User: What is the target?

Expert: It is a 6-phosphogluconate dehydrogenase NADP-binding domain-containing protein from a Pelagibacteraceae bacterium, possibly just one domain of it. The site combines a hydrophobic surface of helices and strands with an exposed strand edge.

User: These are the sequences.

Target: MVNFDEGLIMRIGFIGLGNVGGKLASNLFNNNFDLTVFDKDNEVLNQFKNKGTKVASSIEQLVSNNDILITCLPSPEACNEVIESSKGIAAYIKENQIWMEMSTTDEDQLKNMLYL

Starting 70-residue minibinder: MTKEEKYYYKILEAMIKEAKEQGLTVTIYHKGKVLRVKFDGEDGEEVIPASSNKEAVKLAAKLIVKLLKQ

Backbone model:
Amino acid sequence: MVNFDEGLIMRIGFIGLGNVGGKLASNLFNNNFDLTVFDKDNEVLNQFKNKGTKVASSIEQLVSNNDILITCLPSPEACNEVIESSKGIAAYIKENQIWMEMSTTDEDQLKNMLYL
Amino acid sequence: MTKEEKYYYKILEAMIKEAKEQGLTVTIYHKGKVLRVKFDGEDGEEVIPASSNKEAVKLAAKLIVKLLKQ
């Protein structure tokens, strides 16, 4: 767990463990951040669990238990499902949280998320 | 840097190599406000004018904290 001299420790929830997102999440884990991960693909999720990374059972659990949310999703369709669905981030995110979206996703999809 | 700025700097620093290689944009959402950070060109120039990736990540961390205070 990353510990700063001023005692600031924040919990990070990471959604999207594909080729790119998996590398980003692994970098965070290997740098000892307080990391919980989620992906709907149980095979990749289990790979992270077996390496000792905390895993969430749902987007709701991940959002509710973390301070910083990071997403890295492979397509506009995946972004819509993870973010805009009735069980997505928009349904659970609170004003005291920050959400970092890491993508090459086009600007039009990101504009739709601005209404969150 | 403040305590919060150092924390966001470390998060971004841990991801910056892969983010730059993949051409990723970081979009930060807080209270309906949006900050976009793009790492492009040599050493993170373009959206945040900086002389190096370290400077770009440092400026991005400061902008994130400023966003949180609005």

How do they meet?

Expert: The binder's first helix lies across the hydrophobic surface, while its first strand pairs with the target's Trp99 to Ser103. All structures and binding effects here are predictions, and none are measurements.

User: What do K3L and L68W do to this starting lead?

Expert: The candidate ranks worse. Binder Lys3 rests against target Glu6 and Leu8, whereas leucine only grazes Leu8. Trp68 keeps the binder's contact with target Ile98, so its extra bulk finds no new partner.

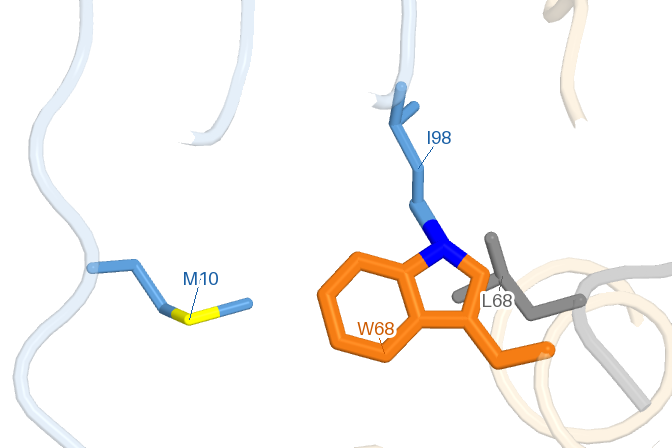
L68W is shown near target Met10 and Ile98, with the old side chain gray, the new one orange and target residues blue. Only one of the repeated predictions is pictured each time, with dashes for its possible hydrogen bonds; only those that persist from model to model count as bonds in the text.

User: What about E4F with E18Q?

Expert: Predicted affinity is far lower, with no reliable placement for the binder. Its Glu4 has no lasting target contact, but Glu18 lies against target Lys23 and Leu24 and forms a salt bridge with the lysine. Neutral glutamine cannot form that bridge, a possible cause.

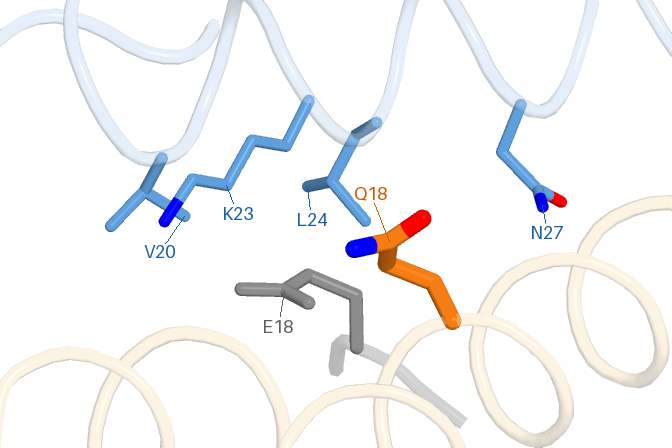
E18Q is shown with target Val20, Lys23, Leu24 and Asn27.

User: And T25S, I28V and Y29K?

Expert: This candidate ranks far worse, and its pose is uncertain. Binder Thr25 and Tyr29 make backbone hydrogen bonds to target Ser103 and Trp99, and Ile28 touches target Ile98. Tyr29 also covers target Trp99, Met113 and Leu114, a greasy patch that may suit lysine poorly.

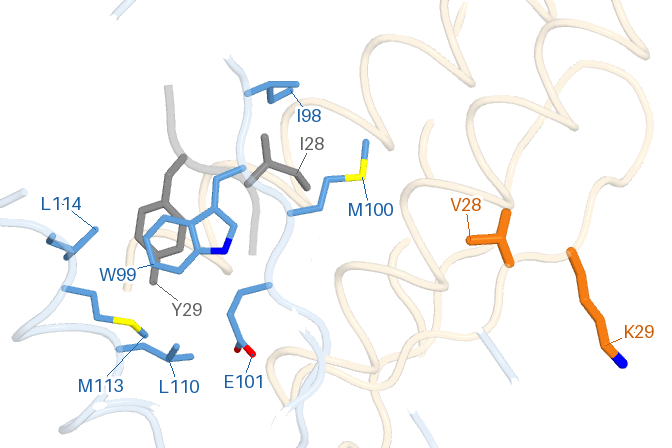
Y29K and I28V are laid onto the earlier design's pose, near target Trp99, Met113 and Leu114.

User: How do I28E and L68I fare?

Expert: They are predicted to destabilize the complex greatly, leaving no dependable pose. Both original binder residues contact target Ile98, and putting a charge in this hydrophobic spot is plausibly the greater cost.

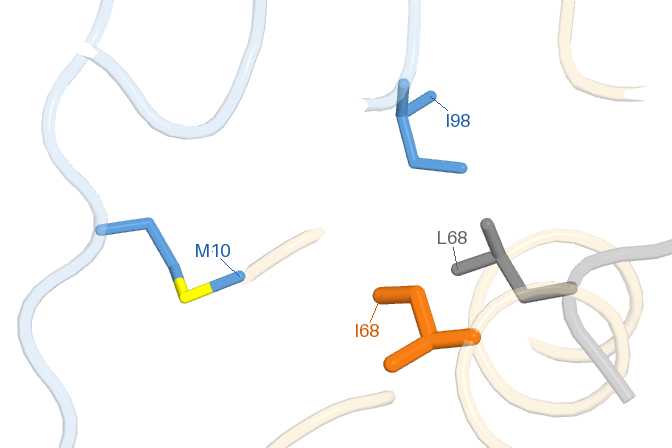
L68I is shown beside target Met10 and Ile98.

User: What happens with E18Q, V26I and I28H?

Expert: Predicted affinity is much lower, and the docking is unresolved. The binder gives up the charge that pairs with target Lys23, enlarges the residue against target Met102 and puts a polar ring by target Ile98. These effects cannot be separated.

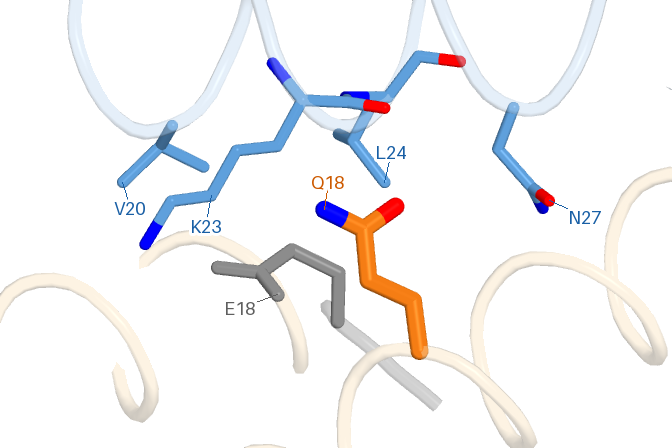
E18Q appears among target Val20, Lys23, Leu24 and Asn27.

User: And K6N, K10L and V34L?

Expert: The candidate ranks better and becomes the current lead. Binder Asn6 and Leu10 lose the lysines' contacts with target Phe4, and Leu10 and Leu34 only brush target Phe33 and Leu114, which their predecessors meet more fully. Binder Tyr7 also leaves target Leu8. Meanwhile, binder Lys3 gains a salt bridge to target Asp5, and binder Arg36 reaches target Glu107. This mixed picture does not clearly explain the gain.

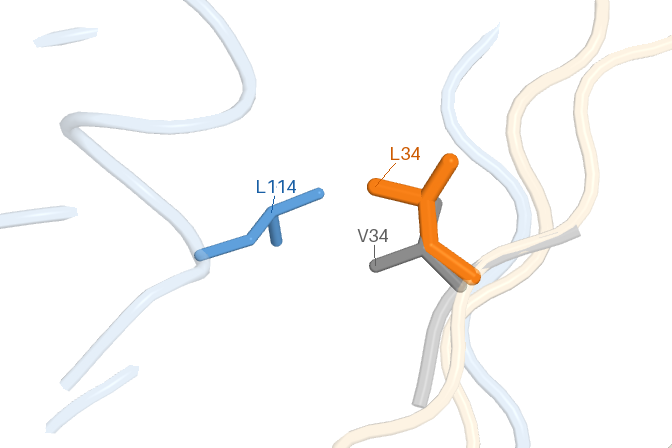
V34L is shown beside target Leu114.

User: What do L10W and K31Y do?

Expert: They rank far worse. Binder Trp10 meets target Val2 instead of Phe33, and Tyr31 adds target Lys94 to its Glu95 contact. Losing a positive charge near that glutamate may matter, but the contacts offer no clear cause.

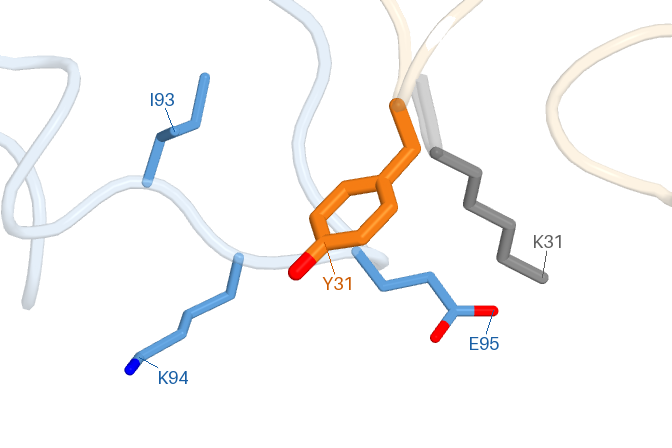
K31Y is shown with target Ile93, Lys94 and Glu95.

User: How about E4A with E18F?

Expert: The pair is predicted to destabilize the complex strongly. Binder Ala4 just skims target Phe4. Phe18 lies against target Val20, Lys23 and Leu24 but cannot form the salt bridge, and binder His30 slips off target Ile98. Hydrophobic contact seems a poor replacement for the charge pair.

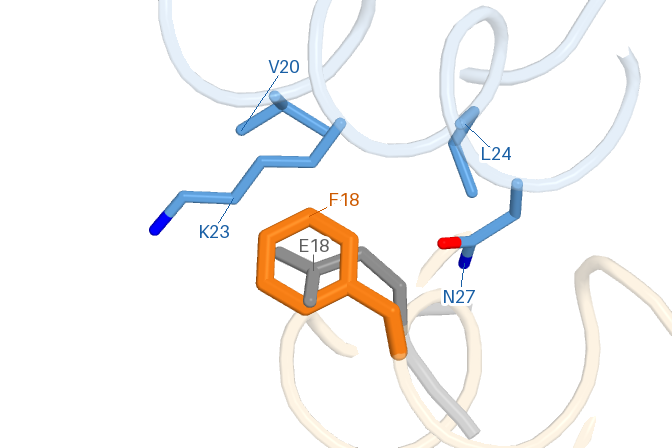
E18F is shown with target Val20, Lys23, Leu24 and Asn27.

User: And Q22K with L24M?

Expert: Predicted affinity is lower. Binder position 22 lets go of target Val20, while position 24 keeps target Met102 but loses Ser103. Binder Ala14 gains target Asn31, yet Glu18 loses target Leu24 and its bridge to Lys23, perhaps disturbed by the new lysine nearby.

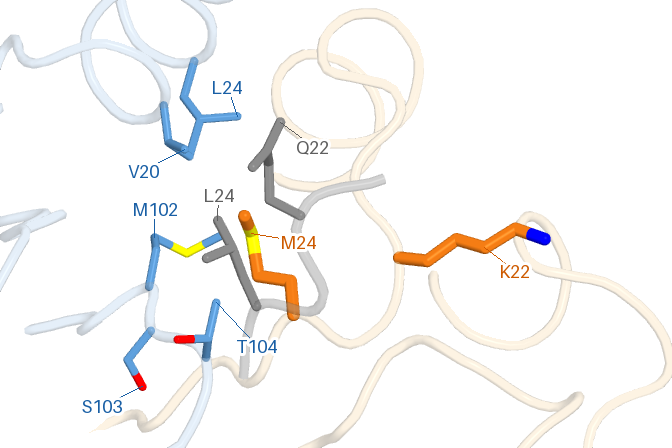
L24M and Q22K are shown near target Val20, Met102 and Ser103.

User: What comes of V26I, I28V and Y29K?

Expert: This candidate ranks far worse, without a trustworthy pose. In the current lead, binder Val26 contacts target Met102, Ile28 lightly touches target Ile98 to Met100, and Tyr29 covers target Trp99 and Leu114. Losing that ring is again a suspect, though I28V again accompanies it.

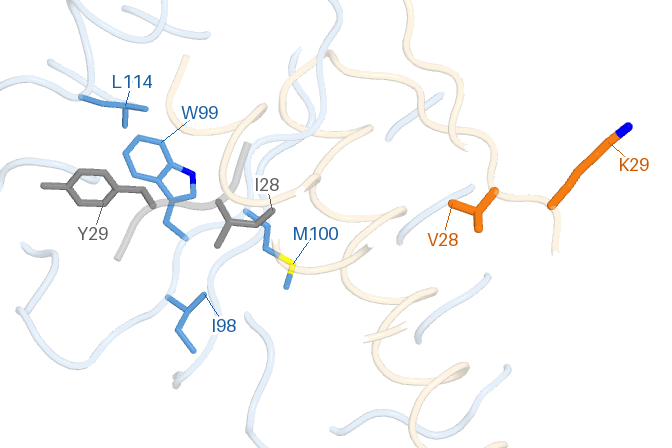
Y29K and I28V are laid onto the earlier design's pose, beside target Ile98, Trp99, Met100 and Leu114.

User: What about L24F, L68F and K69L?

Expert: Predicted affinity is far lower, and no convincing arrangement emerges. Binder Leu24 sits against target Met102 and Ser103, and Leu68 against target Ile98, while Lys69 has no regular partner. The larger rings may fit the leucine sites badly.

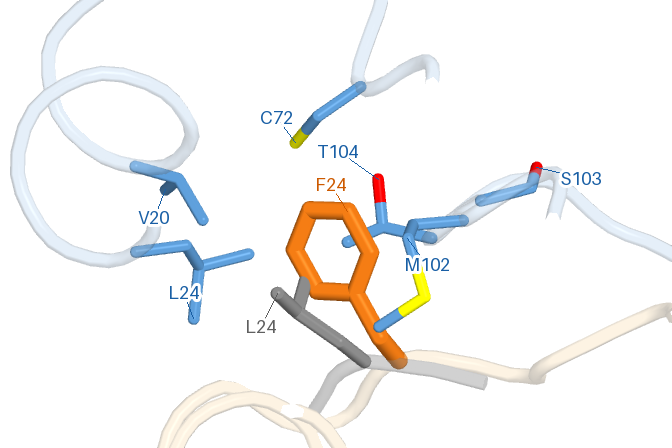
L24F is shown near target Met102, Ser103 and Thr104.

User: And Q22R, T25S and T27I?

Expert: They are predicted to destabilize the complex greatly. Binder positions 25 and 27 keep their backbone bonds to target Ser103 and Glu101, and Ile27 adds target Glu107 to its Leu110 contact. Arg22 retains target Val20 but brings positive charge close to target Lys23. The salt bridges from binder Glu18 and Lys3 both vanish, and repulsion may explain the first loss.

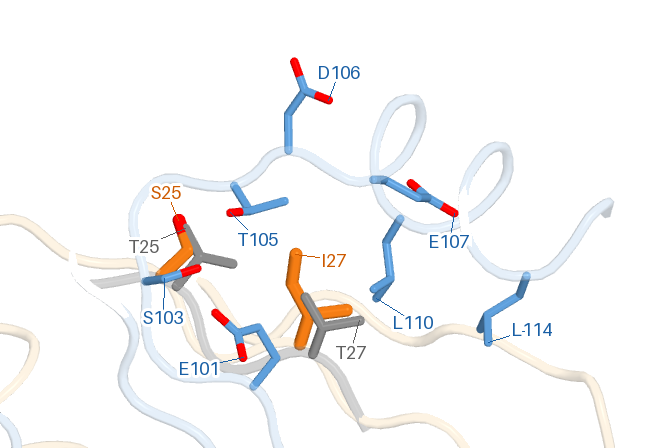
T27I and T25S are shown with target Glu101, Ser103, Glu107 and Leu110.

User: How do I11M and I28E fare?

Expert: The candidate ranks far worse and cannot be placed with confidence. Binder Ile11 nestles against target Ile12 and Phe33, where flexible methionine may fit less well. Glu28 again puts a charge near target Ile98, likely an unfavorable setting.

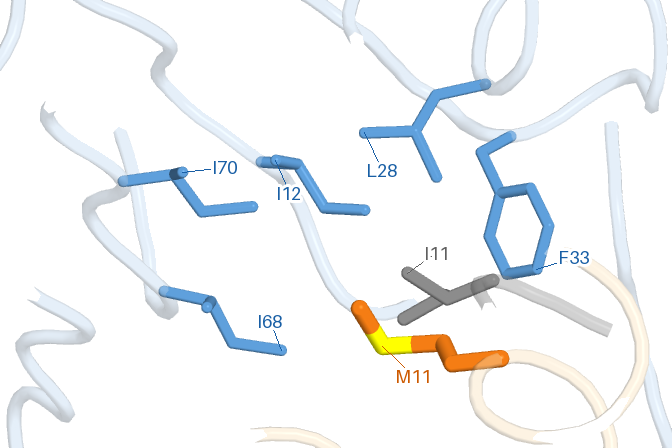
I11M is shown among target Ile12, Leu28, Phe33, Ile68 and Ile70.

User: What do Y7F and V26I do?

Expert: Predicted affinity is higher, making this the current lead. Binder Phe7 keeps target Met10, Phe33 and Ile68 and trades Phe4 for Leu8, while Ile26 stays against target Met102. The tyrosine's hydrogen bond to the Met10 backbone goes, as does the bridge from binder Lys3 to target Asp5. Both substitutions add hydrophobic character, which may suit these surroundings, but neither earns the credit alone.

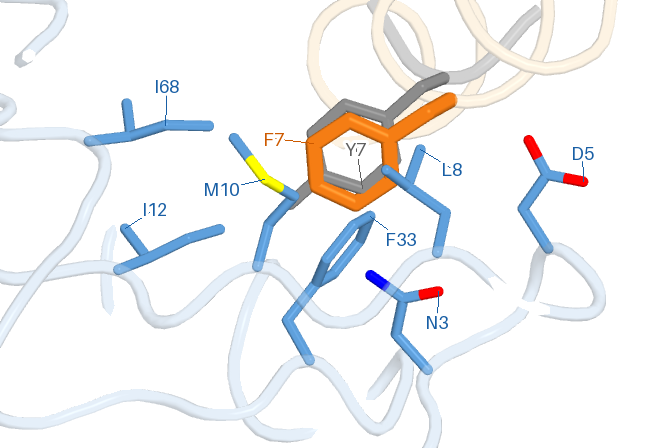
Y7F is shown with target Leu8, Met10, Phe33 and Ile68.

User: And I26V, H30L and R36Y?

Expert: They rank far worse. Binder Val26 still meets target Met102, but Tyr36 loses arginine's faint contact with target Glu107. Leu30 keeps target Ile98 while losing histidine's contact with Asn96 and hydrogen bond to the Gln97 backbone, which may anchor this end of the strand. The binder's first helix also changes contacts, with Ala14 losing its hydrogen bond to target Asn27.

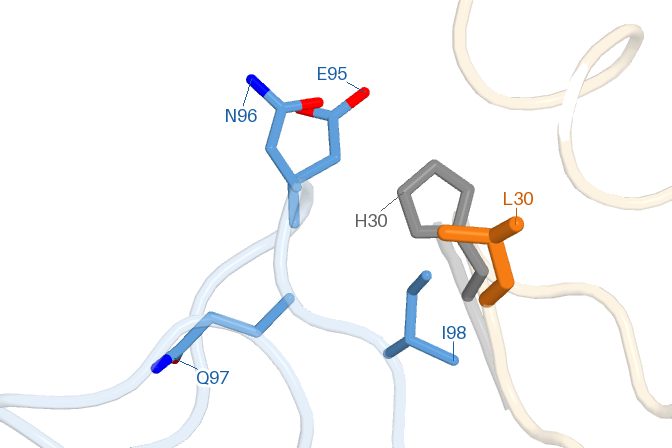
H30L is shown beside target Glu95, Asn96, Gln97 and Ile98.

User: What about Q22M with I28V?

Expert: Predicted affinity is lower, so the current lead stays. Binder Met22 keeps target Val20, and Val28 settles against target Met100 in place of isoleucine's light contacts, leaving the decline unexplained. Since a pose survives with Val28, Y29K looks the likelier reason for the uncertain poses when the two occur together.

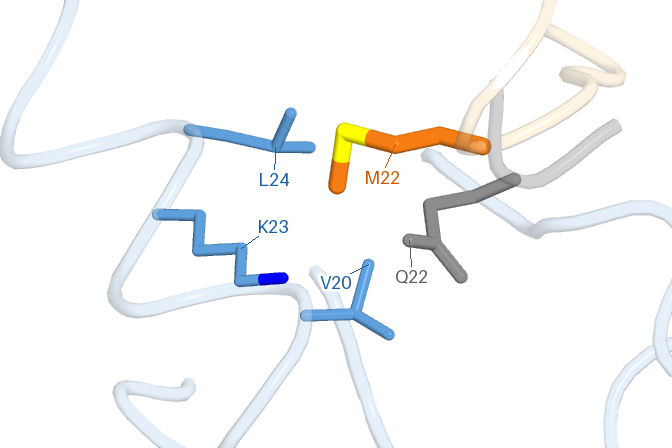
Q22M is shown near target Val20, Lys23 and Leu24.

User: Which design is best overall?

Expert: The one carrying K6N, Y7F, K10L, V26I and V34L, which ranks far better than the start and has a confidently predicted interface.

Final design: MTKEENFYYLILEAMIKEAKEQGLTITIYHKGKLLRVKFDGEDGEEVIPASSNKEAVKLAAKLIVKLLKQ

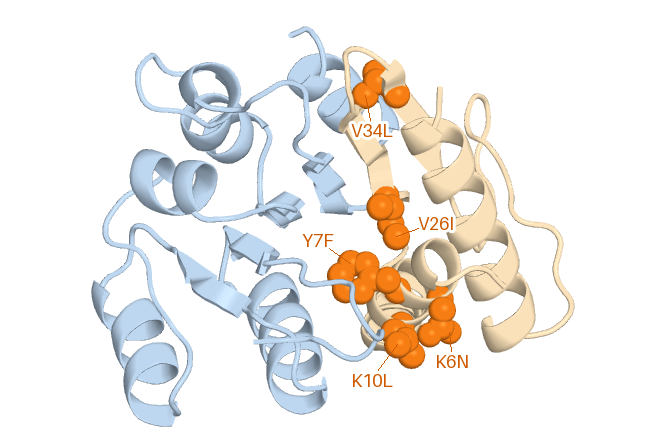
The final complex has the target in pale blue, the binder in pale orange and side chains that differ from the start as orange spheres.

User: What does this target want from a binder?

Expert: The predictions favor a hydrophobic helix face, with binder Phe7, Tyr8, Ile11 and Met15 covering target Met10, Ile12, Leu24, Phe33, Ile68 and Met100. Binder Glu18 supplies the negative charge for target Lys23, with neutral Gln22 alongside.

They also favor strand pairing through binder positions 25, 27 and 29. Aliphatic Leu24 and Ile26 meet target Met102, aromatic Tyr29 covers target Trp99, His30 hydrogen bonds to the target's Gln97 backbone, and Leu68 rests against target Ile98.

On the binder, they argue against losing the charge at 18, positive charge at 22, polar residues at 28, lysine at 29 and large rings at 24 or 68. Each preference remains an inference, because every candidate combines substitutions.